# Antibody contacts on a putative Leptonema lipoprotein

The surface covered by the binder is a largely helical face of a putative lipoprotein from Leptonema, where exposed hydrophobic side chains lie among charged and polar ones. The binder is an antibody Fv with a heavy chain (HC) and a light chain (LC). All structures and outcomes described here are computed predictions, not measurements.

Target sequence: MARILVLAILTLLFTACHDPVEQKCLKICDKVVQCAASDQGAELQTRVRISCMDGCTIHQADILECYNENMECETLGKCMFNAIMSQY

Starting design: VH: QVQLVQSGAEVKKPGSSVKVSCKASGYTFTYYSINWVRQAPGQGLEWMGRVSPYSGSTDYAEKFKKRVTITADKSTSTAYMELSSLRSEDTAVYYCARALFFYLALAYWGQGTLVTVSS VL: EIVLTQSPDFQSVTPKEKVTITCSANSASPFYYWYQQKPDQSPKLWVHGFNYLESGVPSRFSGSGSGTDFTLTINSLEAEDAATYYCHHVYNYTSTFGGGTKVEIK

Numbering is sequential along each chain. Binder residues carry HC or LC, and unlabelled residues belong to the target. Initially, the HC loops cover C35, A36 and the stretch from E72 to K78, while the LC loops cover F81 through Y88. Each candidate is made from, and compared with, the working design, meaning the best one so far.

## The E74 patch and the F81 helix

The first candidate, HC Y54→F, alters a CDR-H2 ring lying against E72 and E74. With this edit, the binder is predicted to hold the target more firmly, and it becomes the working design. The phenylalanine keeps both contacts, while HC S52 loses its hydrogen bond to E74. Removing a hydroxyl near two carboxylates may lower the cost of shedding water, but the contacts alone do not explain the gain.

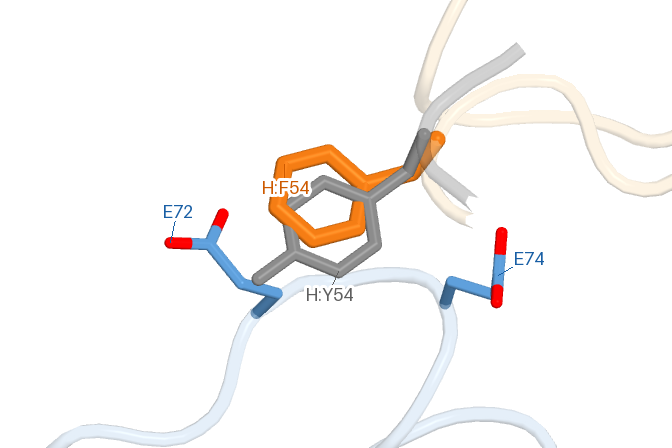
HC Y54→F beside target E72 and E74, with the old side chain gray, the new one orange and target residues blue. Throughout, dashed lines are the polar contacts of just the one model drawn; the text goes by what most predictions agree on, which may be fewer bonds.

HC L104→W and LC V90→I enlarge two residues that both rest on F81. Once they are made, the modelled interaction is undermined. LC I90 stays on F81, but HC W104 lies against K78 instead. HC S52 regains its bond to E74, while HC F54 loses its packing there and HC S55 a backbone hydrogen bond. The added bulk may shift the heavy chain.

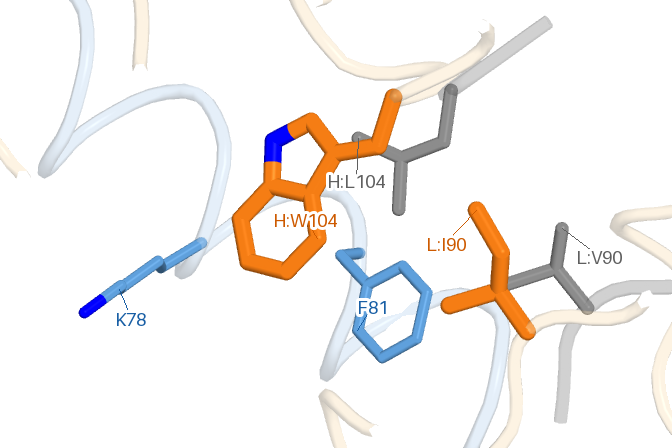
HC L104→W and LC V90→I with target K78 and F81.

LC Y93→R replaces a CDR-L3 tyrosine that packs against F81 and N82 and hydrogen-bonds to the latter. This variant loses much of its predicted affinity, and the complex cannot be modelled reliably. A flexible cation is probably a poor substitute for a ring beside F81, especially with K78 nearby.

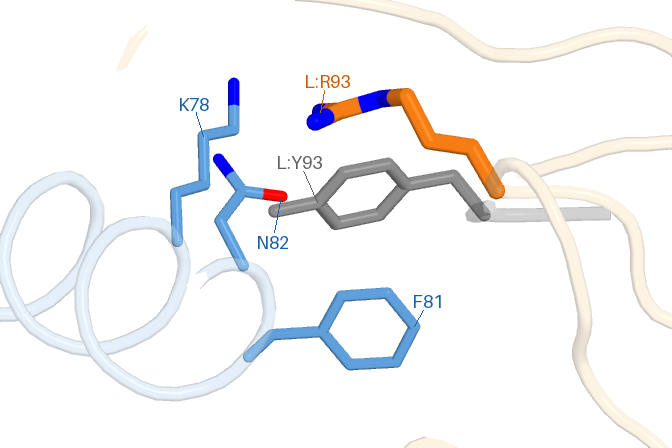
LC Y93→R laid onto the earlier design's pose, with target K78, F81 and N82.

## The rim and the hydrophobic contacts

HC Y31→T removes a ring from C73, while LC V90→F swaps the valine on F81 for a ring. With both applied, binding is presumably much reduced. No dependable arrangement emerges; crowding at F81 is plausible, but the edits cannot be separated.

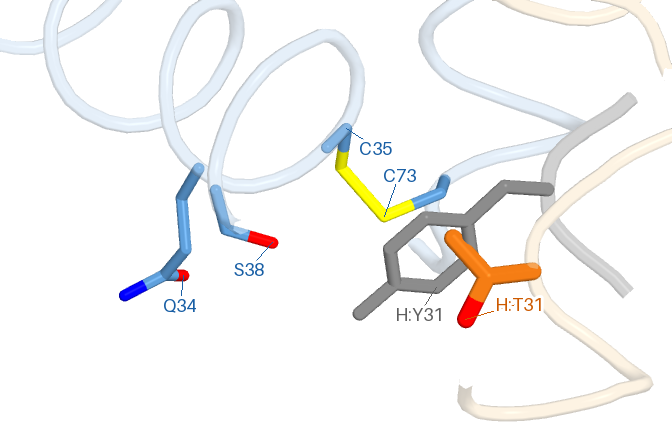
HC Y31→T near target Q34, C35 and C73.

LC Y52→F alters a residue that only grazes R47, and LC Y93→I replaces the tyrosine on F81 and N82. With these edits, the binder is expected to hold the target far less firmly. Its placement is uncertain, although isoleucine cannot supply the side-chain hydrogen bond to N82, which may contribute.

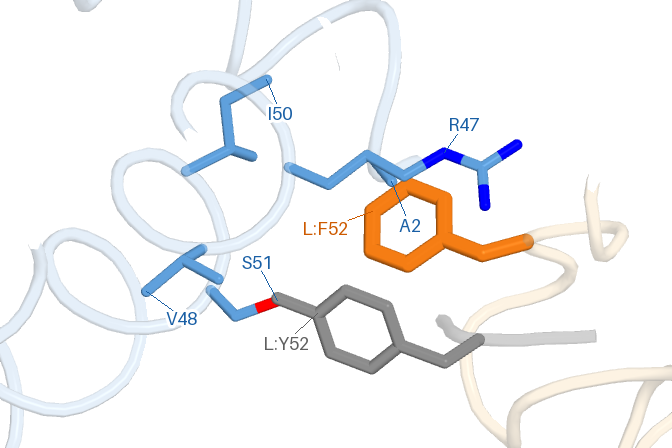
LC Y52→F near target R47, V48 and S51.

HC Y27→N changes a residue with marginal contact to D39, and HC S52→N changes one lying against E74. Once both are made, the predicted interaction is severely undermined. No trustworthy pose is available to explain why.

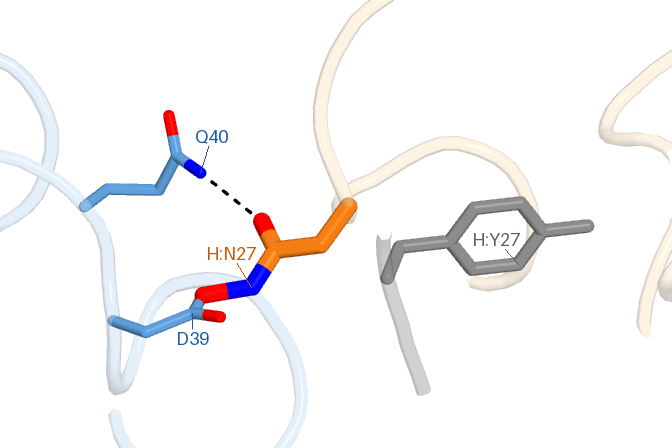
HC Y27→N near target D39 and Q40.

LC Y52→G removes the CDR-L2 side chain that brushes R47. The variant roughly keeps its predicted affinity and is not adopted. Glycine makes no persistent contact, so this ring appears dispensable, which casts more suspicion on LC Y93→I in the earlier pair.

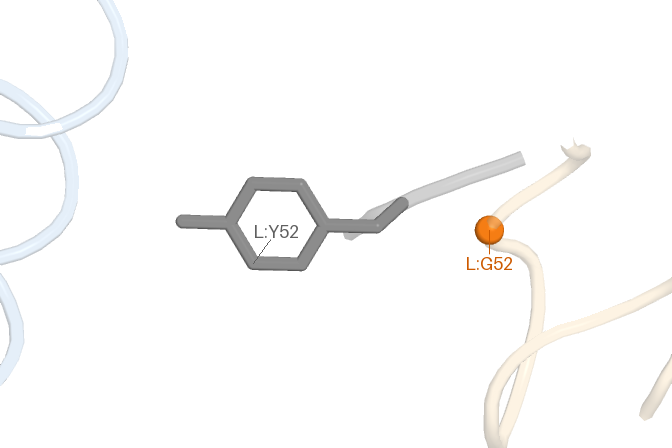
LC Y52→G with the old binder laid onto the new pose and no target residue near enough to draw.

HC G26→D puts a charge at a position skimming D39, and LC V90→T makes the valine on F81 more polar. With these applied, binding is presumably greatly reduced. The binder finds no clear placement. Repulsion from D39 and a hydroxyl against F81 are both possible causes.

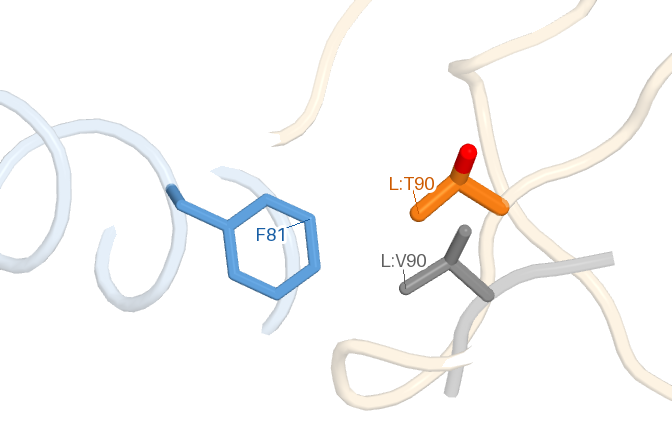
LC V90→T beside target F81.

LC F31→Y adds a hydroxyl to the ring spanning F81, I84 and M85, while LC V90→N alters another partner of F81. With this pair, the binder is predicted to hold the target much less firmly. The geometry is unresolved, but both edits bring polar groups to a hydrophobic patch where they may lack partners.

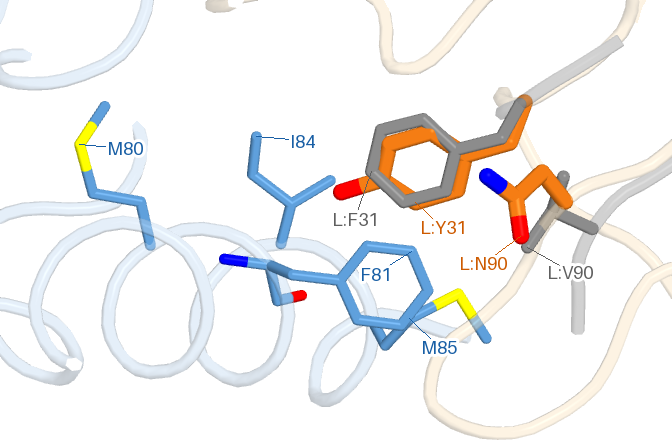
LC F31→Y and LC V90→N laid onto the earlier design's pose, with target F81, I84 and M85.

HC F101→D replaces the CDR-H3 ring nestled among V32, C35, A36, C73, L76 and G77. Once this edit is made, the computed interaction is badly undermined, and no credible complex results. Aspartate would leave this largely nonpolar pocket underfilled and bury a charge in it.

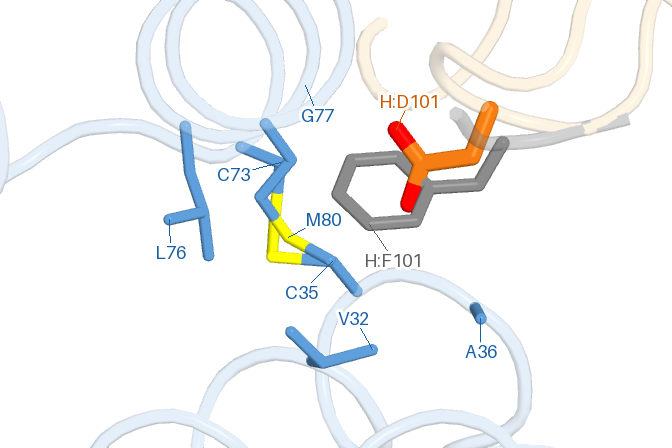
HC F101→D laid onto the earlier design's pose, with target V32, C35, A36, C73, L76 and G77.

HC L104→P changes the leucine on F81, and LC S29→I changes a serine touching M85. This variant loses a great deal of predicted affinity and cannot be placed with confidence. Proline may distort CDR-H3, although isoleucine could also crowd CDR-L1.

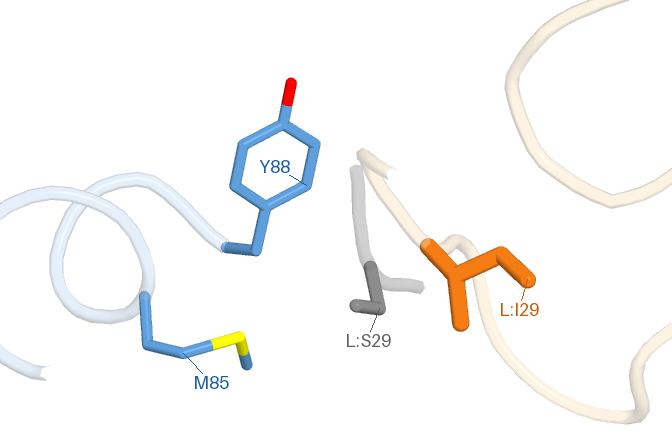
LC S29→I laid onto the earlier design's pose, with target M85 and Y88.

## Around E74 and M85

HC S52→L changes the serine against E74, and LC N92→H changes a residue in faint contact with F81 and M85. With both applied, binding is presumably enhanced, and this candidate becomes the working design. HC L52 reaches K78 as well as E74, and LC H92 settles on M85, which LC S29 leaves. LC Y91 gains packing and a hydrogen bond to the backbone at Y88, and HC Y32 bonds to D39. Broader coverage may explain the gain, but neither edit can be credited alone.

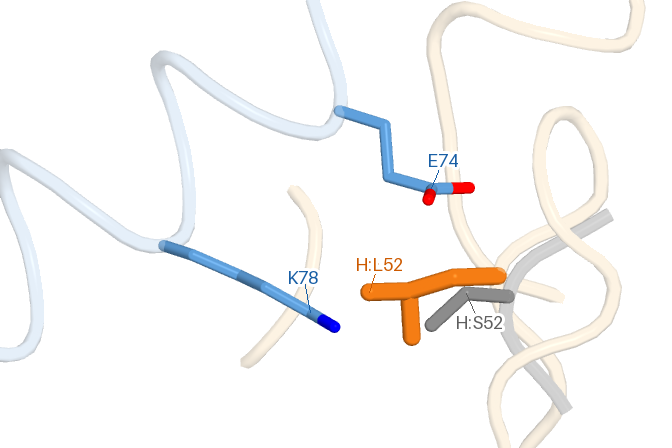
HC S52→L with target E74 and K78.

HC F102→Y adds a hydroxyl to the ring on C73, E74 and G77. With this edit, the binder is predicted to hold the target about as firmly, and the working design stands. Tyrosine keeps the packing and adds a hydrogen bond to the E74 backbone, perhaps only repaying the cost of burying a polar group.

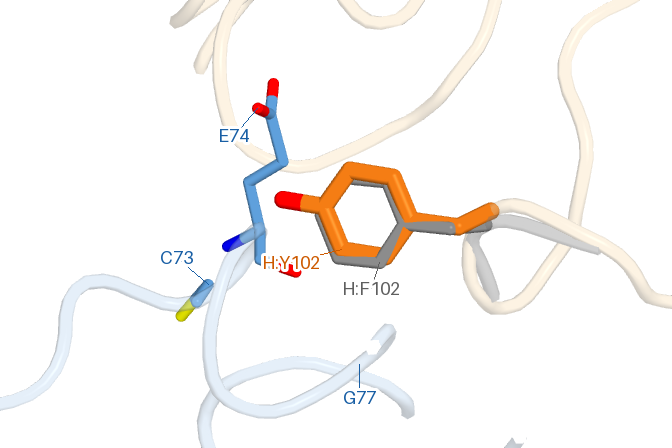
HC F102→Y with target C73, E74 and G77.

HC L52→I moves the branch point of the side chain covering E74 and K78. Once it is made, the modelled interaction is undermined. Isoleucine touches E74 but misses K78, and HC F54 loses both its packing and its backbone hydrogen bond to E74. Shape seems to matter here, since the two residues are similarly hydrophobic.

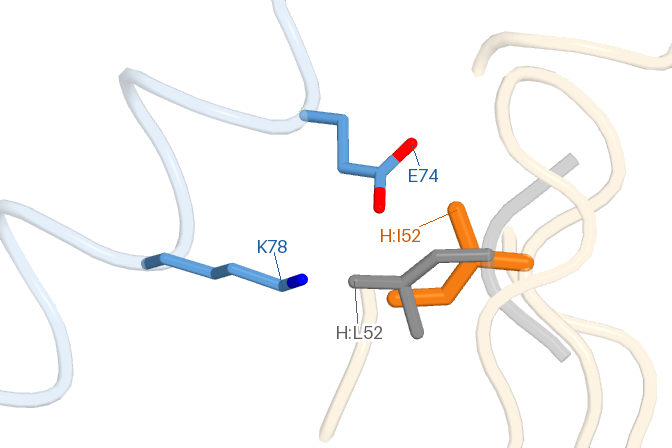
HC L52→I with target E74 and K78.

HC F102→N substitutes a small amide for the ring on C73, E74 and G77. The variant gains predicted affinity and becomes the working design. Asparagine hydrogen-bonds to the E74 backbone and keeps the G77 contact, while HC Y32 loses its bond to D39. Tyrosine also bonds to that backbone without benefit, so the advantage may lie in doing so with less bulk.

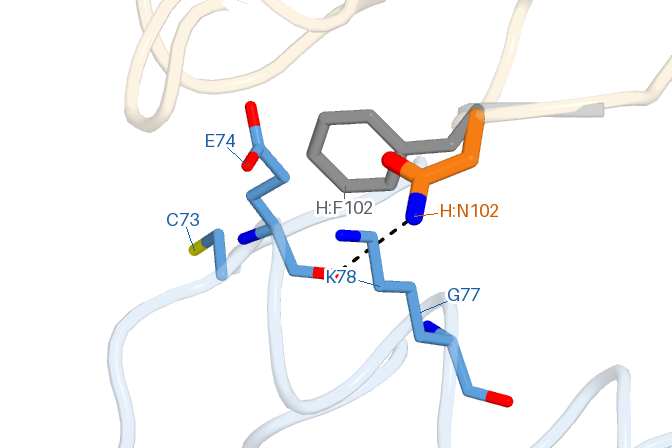
HC F102→N with target C73, E74, G77 and K78.

## The CDR-L1 and CDR-H1 contacts

LC F31→D replaces the ring across F81, I84 and M85. With it applied, binding is presumably sharply reduced. Aspartate touches only M85, which LC P30 now also reaches. HC L104 leaves F81, LC H92 leaves M85 and HC Y31 leaves C35, suggesting that the ring helps seat the wider interface.

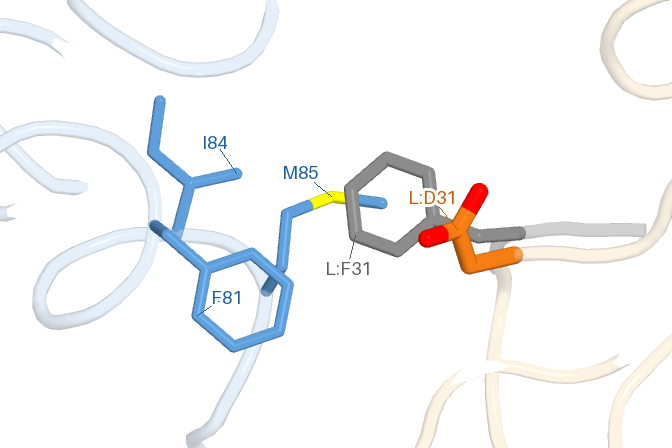
LC F31→D with target F81, I84 and M85.

HC Y31→A trims the tyrosine on C35 and C73. With this edit, the binder is expected to hold the target about as firmly, and the working design is retained. Alanine keeps the C73 contact, while HC L100 picks up Q40 and LC Y52 picks up E43. The ring seems unnecessary, hinting that LC V90→F drives the earlier loss alongside HC Y31→T.

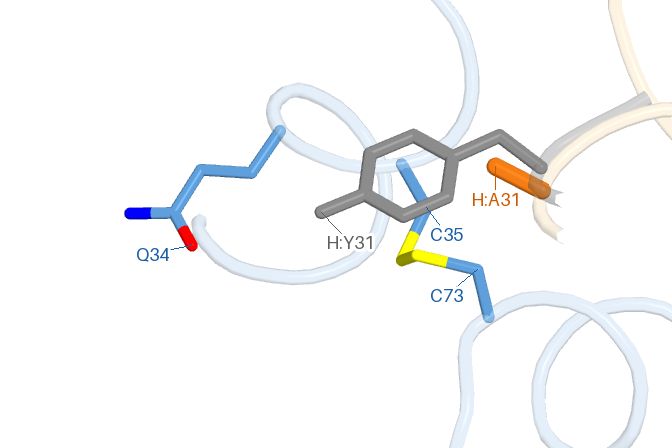
HC Y31→A with target Q34, C35 and C73.

## What the predictions favor

The best design overall carries HC S52→L, HC Y54→F, HC F102→N and LC N92→H. Its predicted binding is far better than that of the starting design, with moderate confidence in the modelled interface.

Final design: VH: QVQLVQSGAEVKKPGSSVKVSCKASGYTFTYYSINWVRQAPGQGLEWMGRVLPFSGSTDYAEKFKKRVTITADKSTSTAYMELSSLRSEDTAVYYCARALFNYLALAYWGQGTLVTVSS VL: EIVLTQSPDFQSVTPKEKVTITCSANSASPFYYWYQQKPDQSPKLWVHGFNYLESGVPSRFSGSGSGTDFTLTINSLEAEDAATYYCHHVYHYTSTFGGGTKVEIK

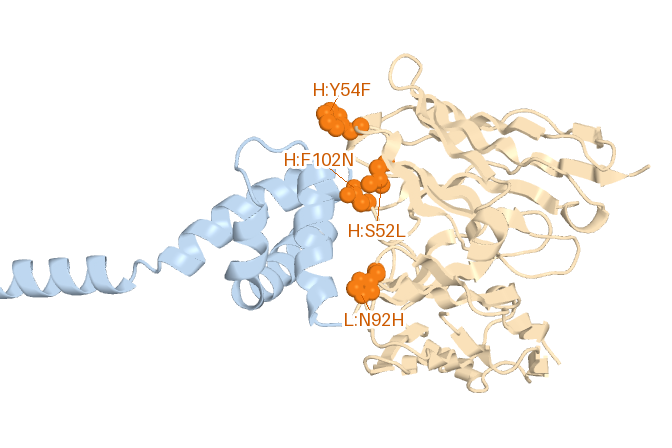
The final complex, with the target pale blue, the binder pale orange and side chains differing from the start as orange spheres.

The predictions favor two hydrophobic anchors: HC F101 in the pocket lined by C35, A36, L76 and G77, and LC F31 across F81, I84 and M85. They also favor LC Y93, which both packs on F81 and bonds to N82. Charged replacements at these three positions are to be avoided. LC V90 and HC L104 are best kept as modest aliphatic partners for F81, though both are changed only in paired edits.

Around E74, the preferred set is phenylalanine at HC 54, leucine rather than isoleucine at HC 52, and a compact hydrogen-bonding asparagine at HC 102, with HC S55 bonding to the glutamate. Histidine at LC 92 fits against M85, but its separate contribution is unknown. The rim rings at HC 31 and LC 52 can each be removed with little predicted effect.